The binder covered a largely helical face of its target, a YbaB/EbfC family nucleoid-associated protein from Mesonia, along with the edge of a neighbouring strand. The surface mixed charged side chains with small and greasy ones, and the binder was a 118-residue nanobody. All structures here were predicted, and every outcome was computed from their interfaces rather than measured.

Target sequence: MFGDMMNKLQETQKKVEETKERLKNVSLQESTTDDLLKITISAAREIKHIEIADELLEDKEQLEDYLILTLNKAIQKANDMHEAEIAAVAKEGMPNIPGMDMFK

Starting nanobody: QVQLVESGGGLVQAGGSLRLSCVVSGSIPSNYISGWYRQAPGKQRELVAAIFSDGTTNYVDSVKGRFTISKDNAKKTVYLQMNSLKPEDTADYFCNLVDIDRPLNRVWGQGTQVTVSS

The two are predicted to dock like this:
């Protein structure tokens, strides 16, 4: 019983680390509705690519506003995906331990 | 309660295409991620593609440009269009849906087998 729990915890930690590595290769693109700015970010929350239309280069304030809006949306979605995937792996490792609900 | 039913799997030759469908029934949360996962024999289930409730899409790099995830809100259906299929795409494909605000509340379909022959 004790050895089985320790093996389960070690397997779960390994799966979590493997999942974090796989999430580096999962990407999303967030863009403005006019497609003038596109941000590619990984589910490991790393910015991979920024694509800026030439039109935006002529309006510094618009570019800065677009960057703030689009980067924050991209980061939030990457974080939502990351947290959902890690939660799924953690749940699979410890699905039905009696008394689990008693832990804070 | 949300339920998911997949269809569209089968046997296809390399270079071919398949379209998977995932019909969602029940009360769908307003802030969700729905996705397609695959599991080859002896491997962990892995994310292939996902779509947020607002339409934003995610892909694992190995399928980007070949696979397209989409949804039809009126039909409550999530699709995976798989083009240029390769033998390494052979797996059981599972649809799921997770409430972003309750990420432990994840629902899975039964799966559909995709076999790509060379």

Numbering runs sequentially along each chain, not by an antibody scheme. At the start, CDR2 lay against the target's S27, L28, K77 and M81, while CDR3 followed the helix from D80 to K91. Framework residues reached the target's R22, N25, V26, M81 and E85. Each design was made from the working design, the best so far, and compared with it. All swaps are in the binder.

The first design was T57K/N58L/R106D. In CDR2, T57 had grazed the target strand and N58 had rested on its L28. In CDR3, R106 had formed a salt bridge with target E85, hydrogen-bonded to the A84 backbone and lain against A88. The design ranked higher and became the working design. L58 spread across target V26, S27, L28 and M81, a mostly nonpolar patch that plausibly suited leucine better than an amide. D106 paired with target K91, while K57 still only grazed the strand. Binder F52 gained target L28, though binder L47 lost V26 and L104 stopped packing against K91. The three swaps shared the credit.

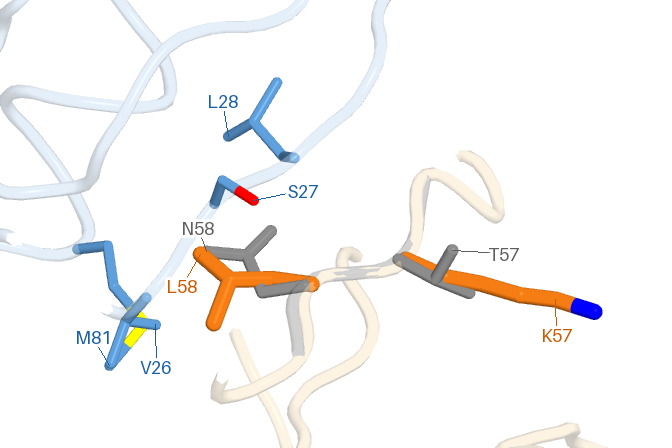
N58L and T57K beside target V26, S27, L28 and M81, with old side chains gray, new ones orange and target residues blue. Dashes in these pictures mark polar contacts in a single prediction; only those that persist from model to model count as bonds in the text.

In Y32V/L58Y/R102D, the leucine on that patch was replaced along with Y32 in CDR1 and R102 in CDR3, neither of which had a steady contact. This design was expected to be a much weaker binder. Y58 kept the leucine's partners, reached target A43 and hydrogen-bonded to the A78 backbone, but binder F52 lost target L28 while gaining D80. The larger ring may have disturbed its neighbours, although the other swaps, still out of contact, could also have mattered.

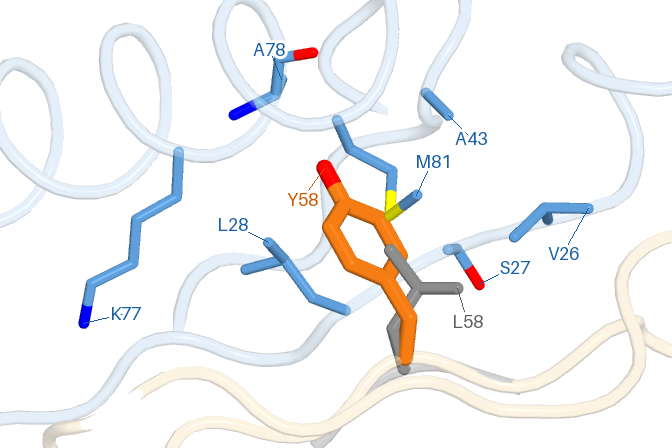
L58Y among target V26, S27, L28, A43, K77, A78 and M81.

T56V/L58S/I100N/D106Q changed L58 and three other contact residues. T56 had lain on target L28 and K77, hydrogen-bonding to the latter, I100 had rested on D80, and D106 had paired with K91. The design underperformed badly in silico, and no reliable pose emerged. Losing a hydroxyl, a charge and two greasy side chains together probably removed too much support.

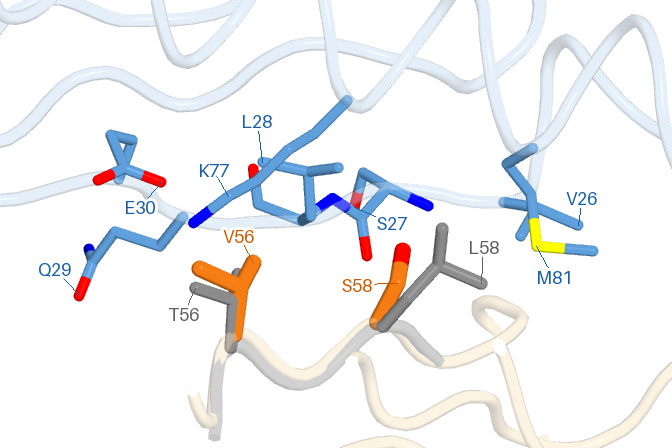
L58S and T56V laid onto the earlier pose, near target V26 to E30, K77 and M81.

S34K altered a single CDR1 residue that had no steady contact with the target. The swap was expected to help and was carried forward. K34 found no lasting partner either, and the only new interaction was a hydrogen bond from framework Q44 to target T19. The contacts did not clearly explain the gain.

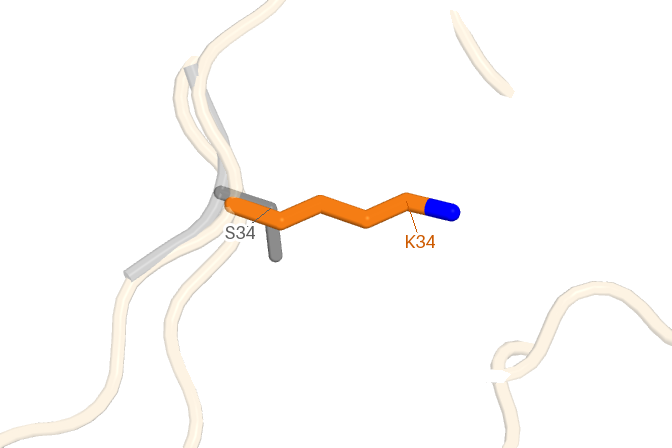
S34K, with no target residue close enough to be drawn.

Next, T56D/L58H/I100D replaced the residues lying on target K77, the L28/M81 patch and D80, respectively. By the model, this design was far less likely to bind, and it could not be placed with confidence. An aspartate at 100 would have faced the like charge of target D80, and histidine may have been too polar for the patch, but neither effect was isolated.

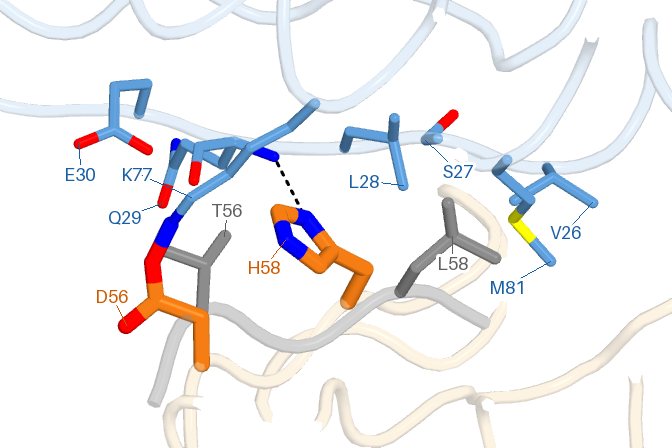
L58H and T56D with target V26 to E30, K77 and M81.

F52M exchanged only the CDR2 ring that had sat against target L28 and K77. The swap was expected to hurt greatly. M52 touched target A84 instead, and binder I33, L47 and L104 lost their packing on target D80, E85 and A87, respectively. Such scattered losses suggested that the rigid ring had helped seat the whole nanobody, a job that a flexible side chain did poorly despite also being hydrophobic.

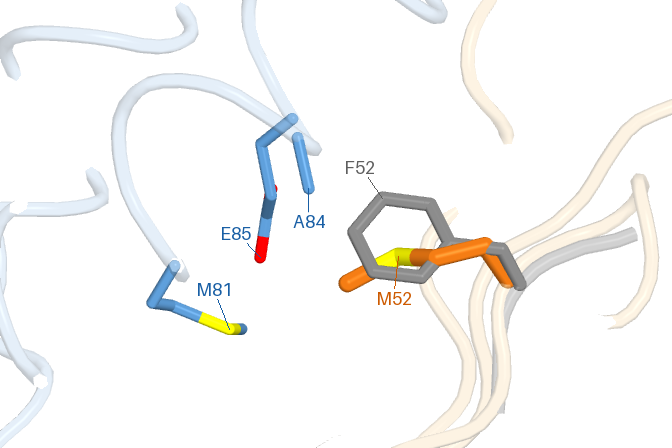
F52M with the old binder laid onto the new pose, near target M81, A84 and E85.

N31R/K57T/L58N/P103L returned positions 57 and 58, on the target strand, to their starting residues. It also changed N31, which had no steady partner, and P103, which had brushed target A84 and A87. The design ranked far lower, with no dependable pose. Loss of the leucine's packing was a likely contributor, and removing proline may have loosened CDR3.

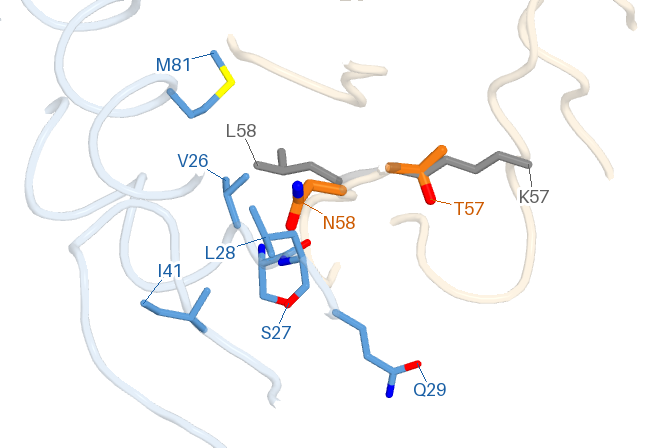
L58N and K57T laid onto the earlier pose, near target V26 to Q29, I41 and M81.

K57T/L58Q/D106M replaced the lysine grazing the strand, the leucine on the patch and the aspartate paired with target K91. It was expected to be a far weaker binder, and its placement was uncertain. Glutamine would have brought an amide to a greasy surface, while methionine could not form a salt bridge, so two separate parts of the interface may have suffered.

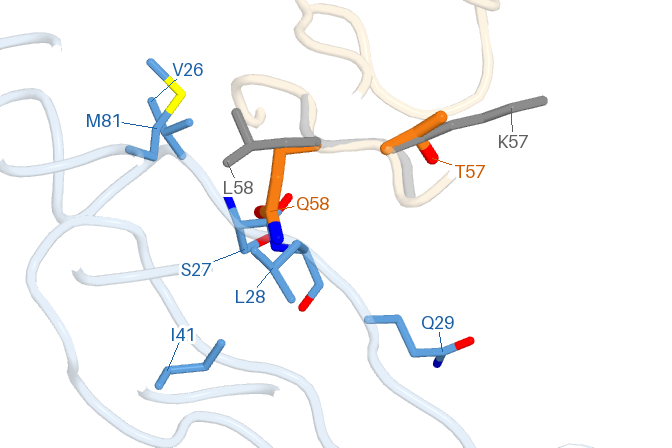
L58Q and K57T laid onto the earlier pose, beside target V26 to Q29, I41 and M81.

D54E/V98Y/D106S involved both acids that had paired with target lysines, D54 with K77 and D106 with K91, as well as V98, which had rested on target A84. It underperformed by a wide margin in silico. The nanobody adopted a different pose, with Y98 against target A90, G93 and M94 and hydrogen-bonded to the A90 backbone. Neither E54 nor S106 held a steady contact. Tyrosine may have been too bulky for the valine's place, or the lost charge pairs may have let the binder move.

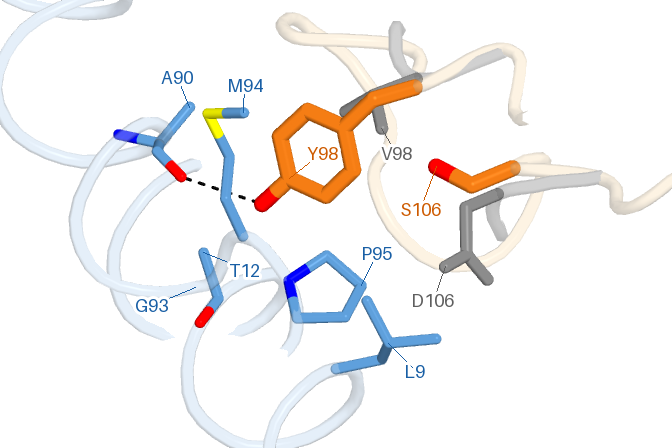
V98Y and D106S with the old binder laid onto the new pose, near target L9, T12, A90 and G93 to P95.

Y32V/K57T/L58N/R102N combined swaps at two positions without steady contacts, 32 and 102, with reversion of the pair on the target strand. The model rated it much less likely to bind. N58 held only target L28, and binder F52 and T56 both lost their packing on that residue. This hinted that L58 had supported a cluster of CDR2 contacts beyond its own.

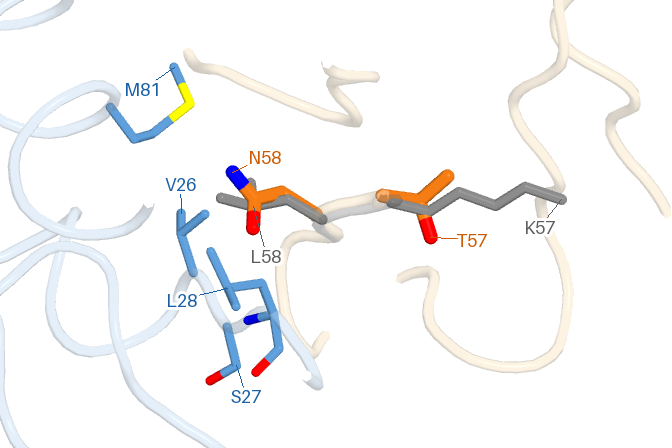
L58N and K57T against target V26, S27, L28 and M81.

I28V trimmed a CDR1 side chain that had made no lasting contact with the target. The design ranked about level, and the working design was retained. V28 also stayed clear of the target, so the missing methyl group presumably mattered little.

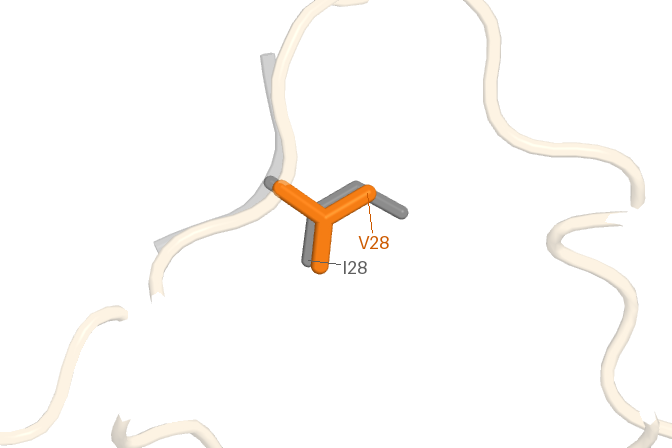
I28V, with no target residue near enough to show.

In T56M/L58T/Y59N/I100F, the old residues had touched target L28 and K77 (T56), the nonpolar patch (L58), the S27 backbone (Y59) and D80 (I100). Together the swaps were expected to hurt severely. N59 kept the backbone hydrogen bond, which needed no particular side chain, and F100 still met target D80. However, M56 lost the hydrogen bond to target K77, T58 lost S27, and binder I33, L47 and L104 each shed a helix contact, although L47 regained target V26. The nanobody seemed less well seated, with no one swap identifiable as the cause.

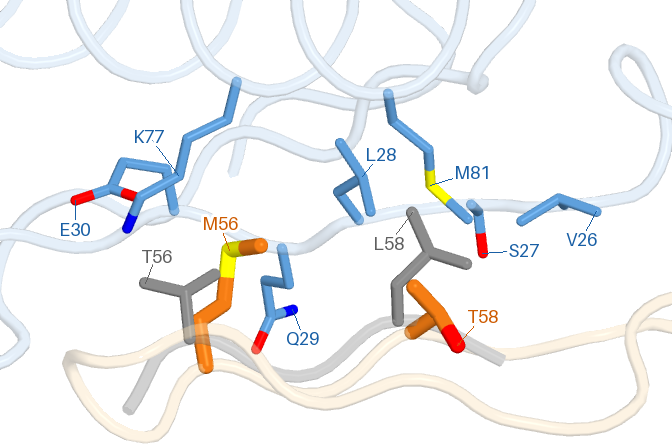
L58T and T56M near target V26 to E30, K77 and M81.

A50S/F52H/L58I/Y59H lay entirely in CDR2. A50 had skimmed target M81, F52 and L58 had shared L28, and Y59 had bonded to S27 through its backbone. The design ranked much lower and gave no trustworthy pose. A more polar ring at 52 and branching close to the backbone at 58 could each have spoiled the packing, but isoleucine was not tested alone.

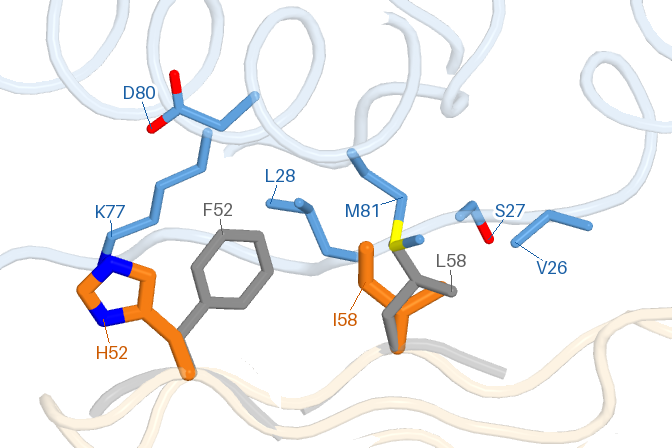
L58I and F52H laid onto the earlier pose, near target V26 to L28, K77, D80 and M81.

F52Q/Y59L/I100L changed the ring on target L28 and K77, the residue backbone-bonded to S27 and the isoleucine on D80. It was far less likely to bind, by the model, and its position on the target was unresolved. Since F52M alone had fared so poorly, loss of the phenyl ring was the leading suspect.

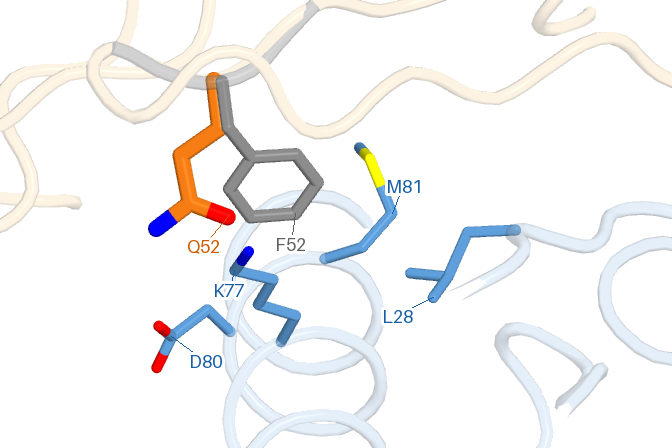
F52Q laid onto the earlier pose, beside target L28, K77, D80 and M81.

S30D/Y32V/S53D/I100V altered three CDR1 and CDR2 residues without steady partners, plus the isoleucine on target D80. It outperformed the working design in silico and took its place. V100 kept the D80 contact, while D30, V32 and D53 remained off the target. The contacts left the improvement unexplained, though added negative charge or altered loop shape might have contributed. Y32V had appeared in two poorer designs but was evidently tolerable in this company.

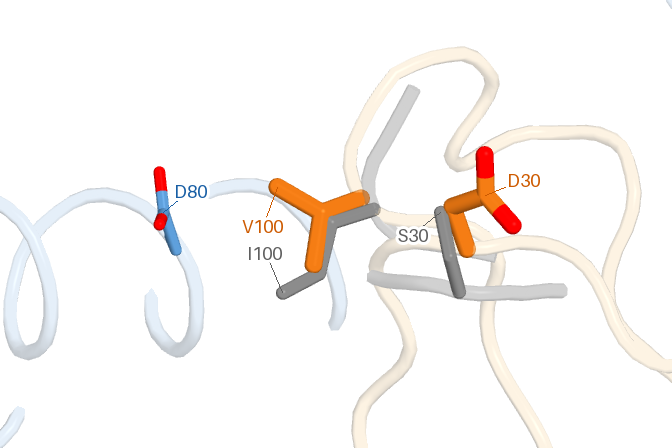
I100V and S30D, with target D80.

L58N, on its own, replaced the leucine spanning target V26, S27, L28 and M81. The design was expected to be a much weaker binder. N58 retained target L28 and M81 but lost V26 and S27. This isolated the value of leucine over asparagine, most likely its fuller, nonpolar coverage of the patch between strand and helix.

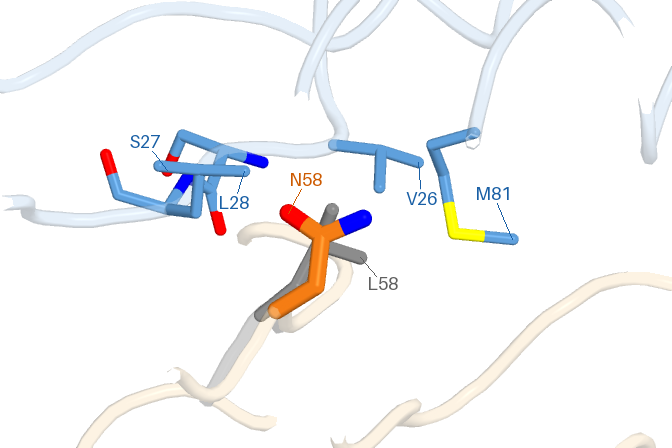
L58N facing target V26, S27, L28 and M81.

L104F enlarged a CDR3 residue that had rested on target A87 and hydrogen-bonded to K91 through its backbone. The design performed about the same in silico and was not carried forward. F104 kept both interactions and added packing against the target's A90, K91, M100 and F103. The last two lay in the target's tail, which may have been too mobile to reward the extra contact.

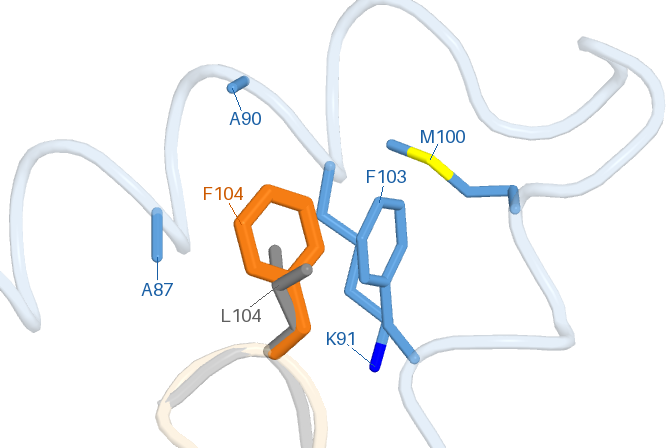
L104F among target A87, A90, K91, M100 and F103.

The best design overall came from S30D/Y32V/S53D/I100V, on top of T57K/N58L/R106D and S34K. It ranked far higher than the starting nanobody, and its interface was predicted with confidence.

Final nanobody: QVQLVESGGGLVQAGGSLRLSCVVSGSIPDNVIKGWYRQAPGKQRELVAAIFDDGTKLYVDSVKGRFTISKDNAKKTVYLQMNSLKPEDTADYFCNLVDVDRPLNDVWGQGTQVTVSS

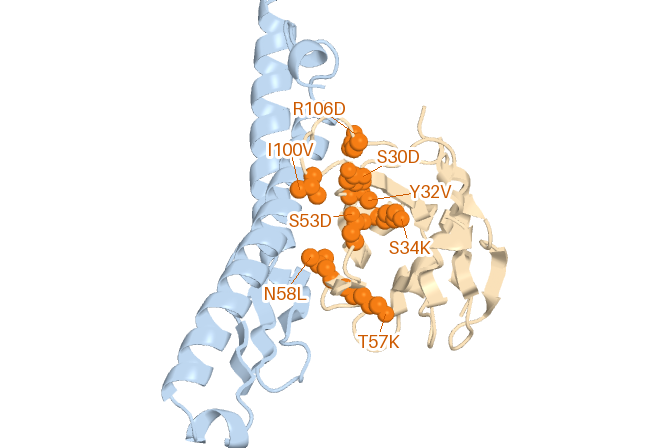
The final complex, with the target pale blue, the binder pale orange and side chains that differ from the start as orange spheres.

The predictions favored a binder centred on the target's V26, L28 and M81, with leucine at binder position 58 covering that patch and phenylalanine at 52 lying across target L28 and K77. Single swaps supported those two choices directly. Less directly, the predictions favored a hydroxyl at 56 and aspartate at 54 for target K77, aspartate at 106 for K91, and compact nonpolar residues at 98 and 100 for A84 and D80. The best design also kept backbone bonds from binder Y59 and D61 to target S27 and N25, and framework contacts from Y37, Q44 and R45 to target E85, R22 and E92, respectively. The predictions argued against polar residues at 58, against giving up the ring at 52, and against changing several of these contact residues at once. Extra bulk at 104 earned nothing, whereas changes just outside the contact surface sometimes improved the ranking for reasons the structures did not reveal.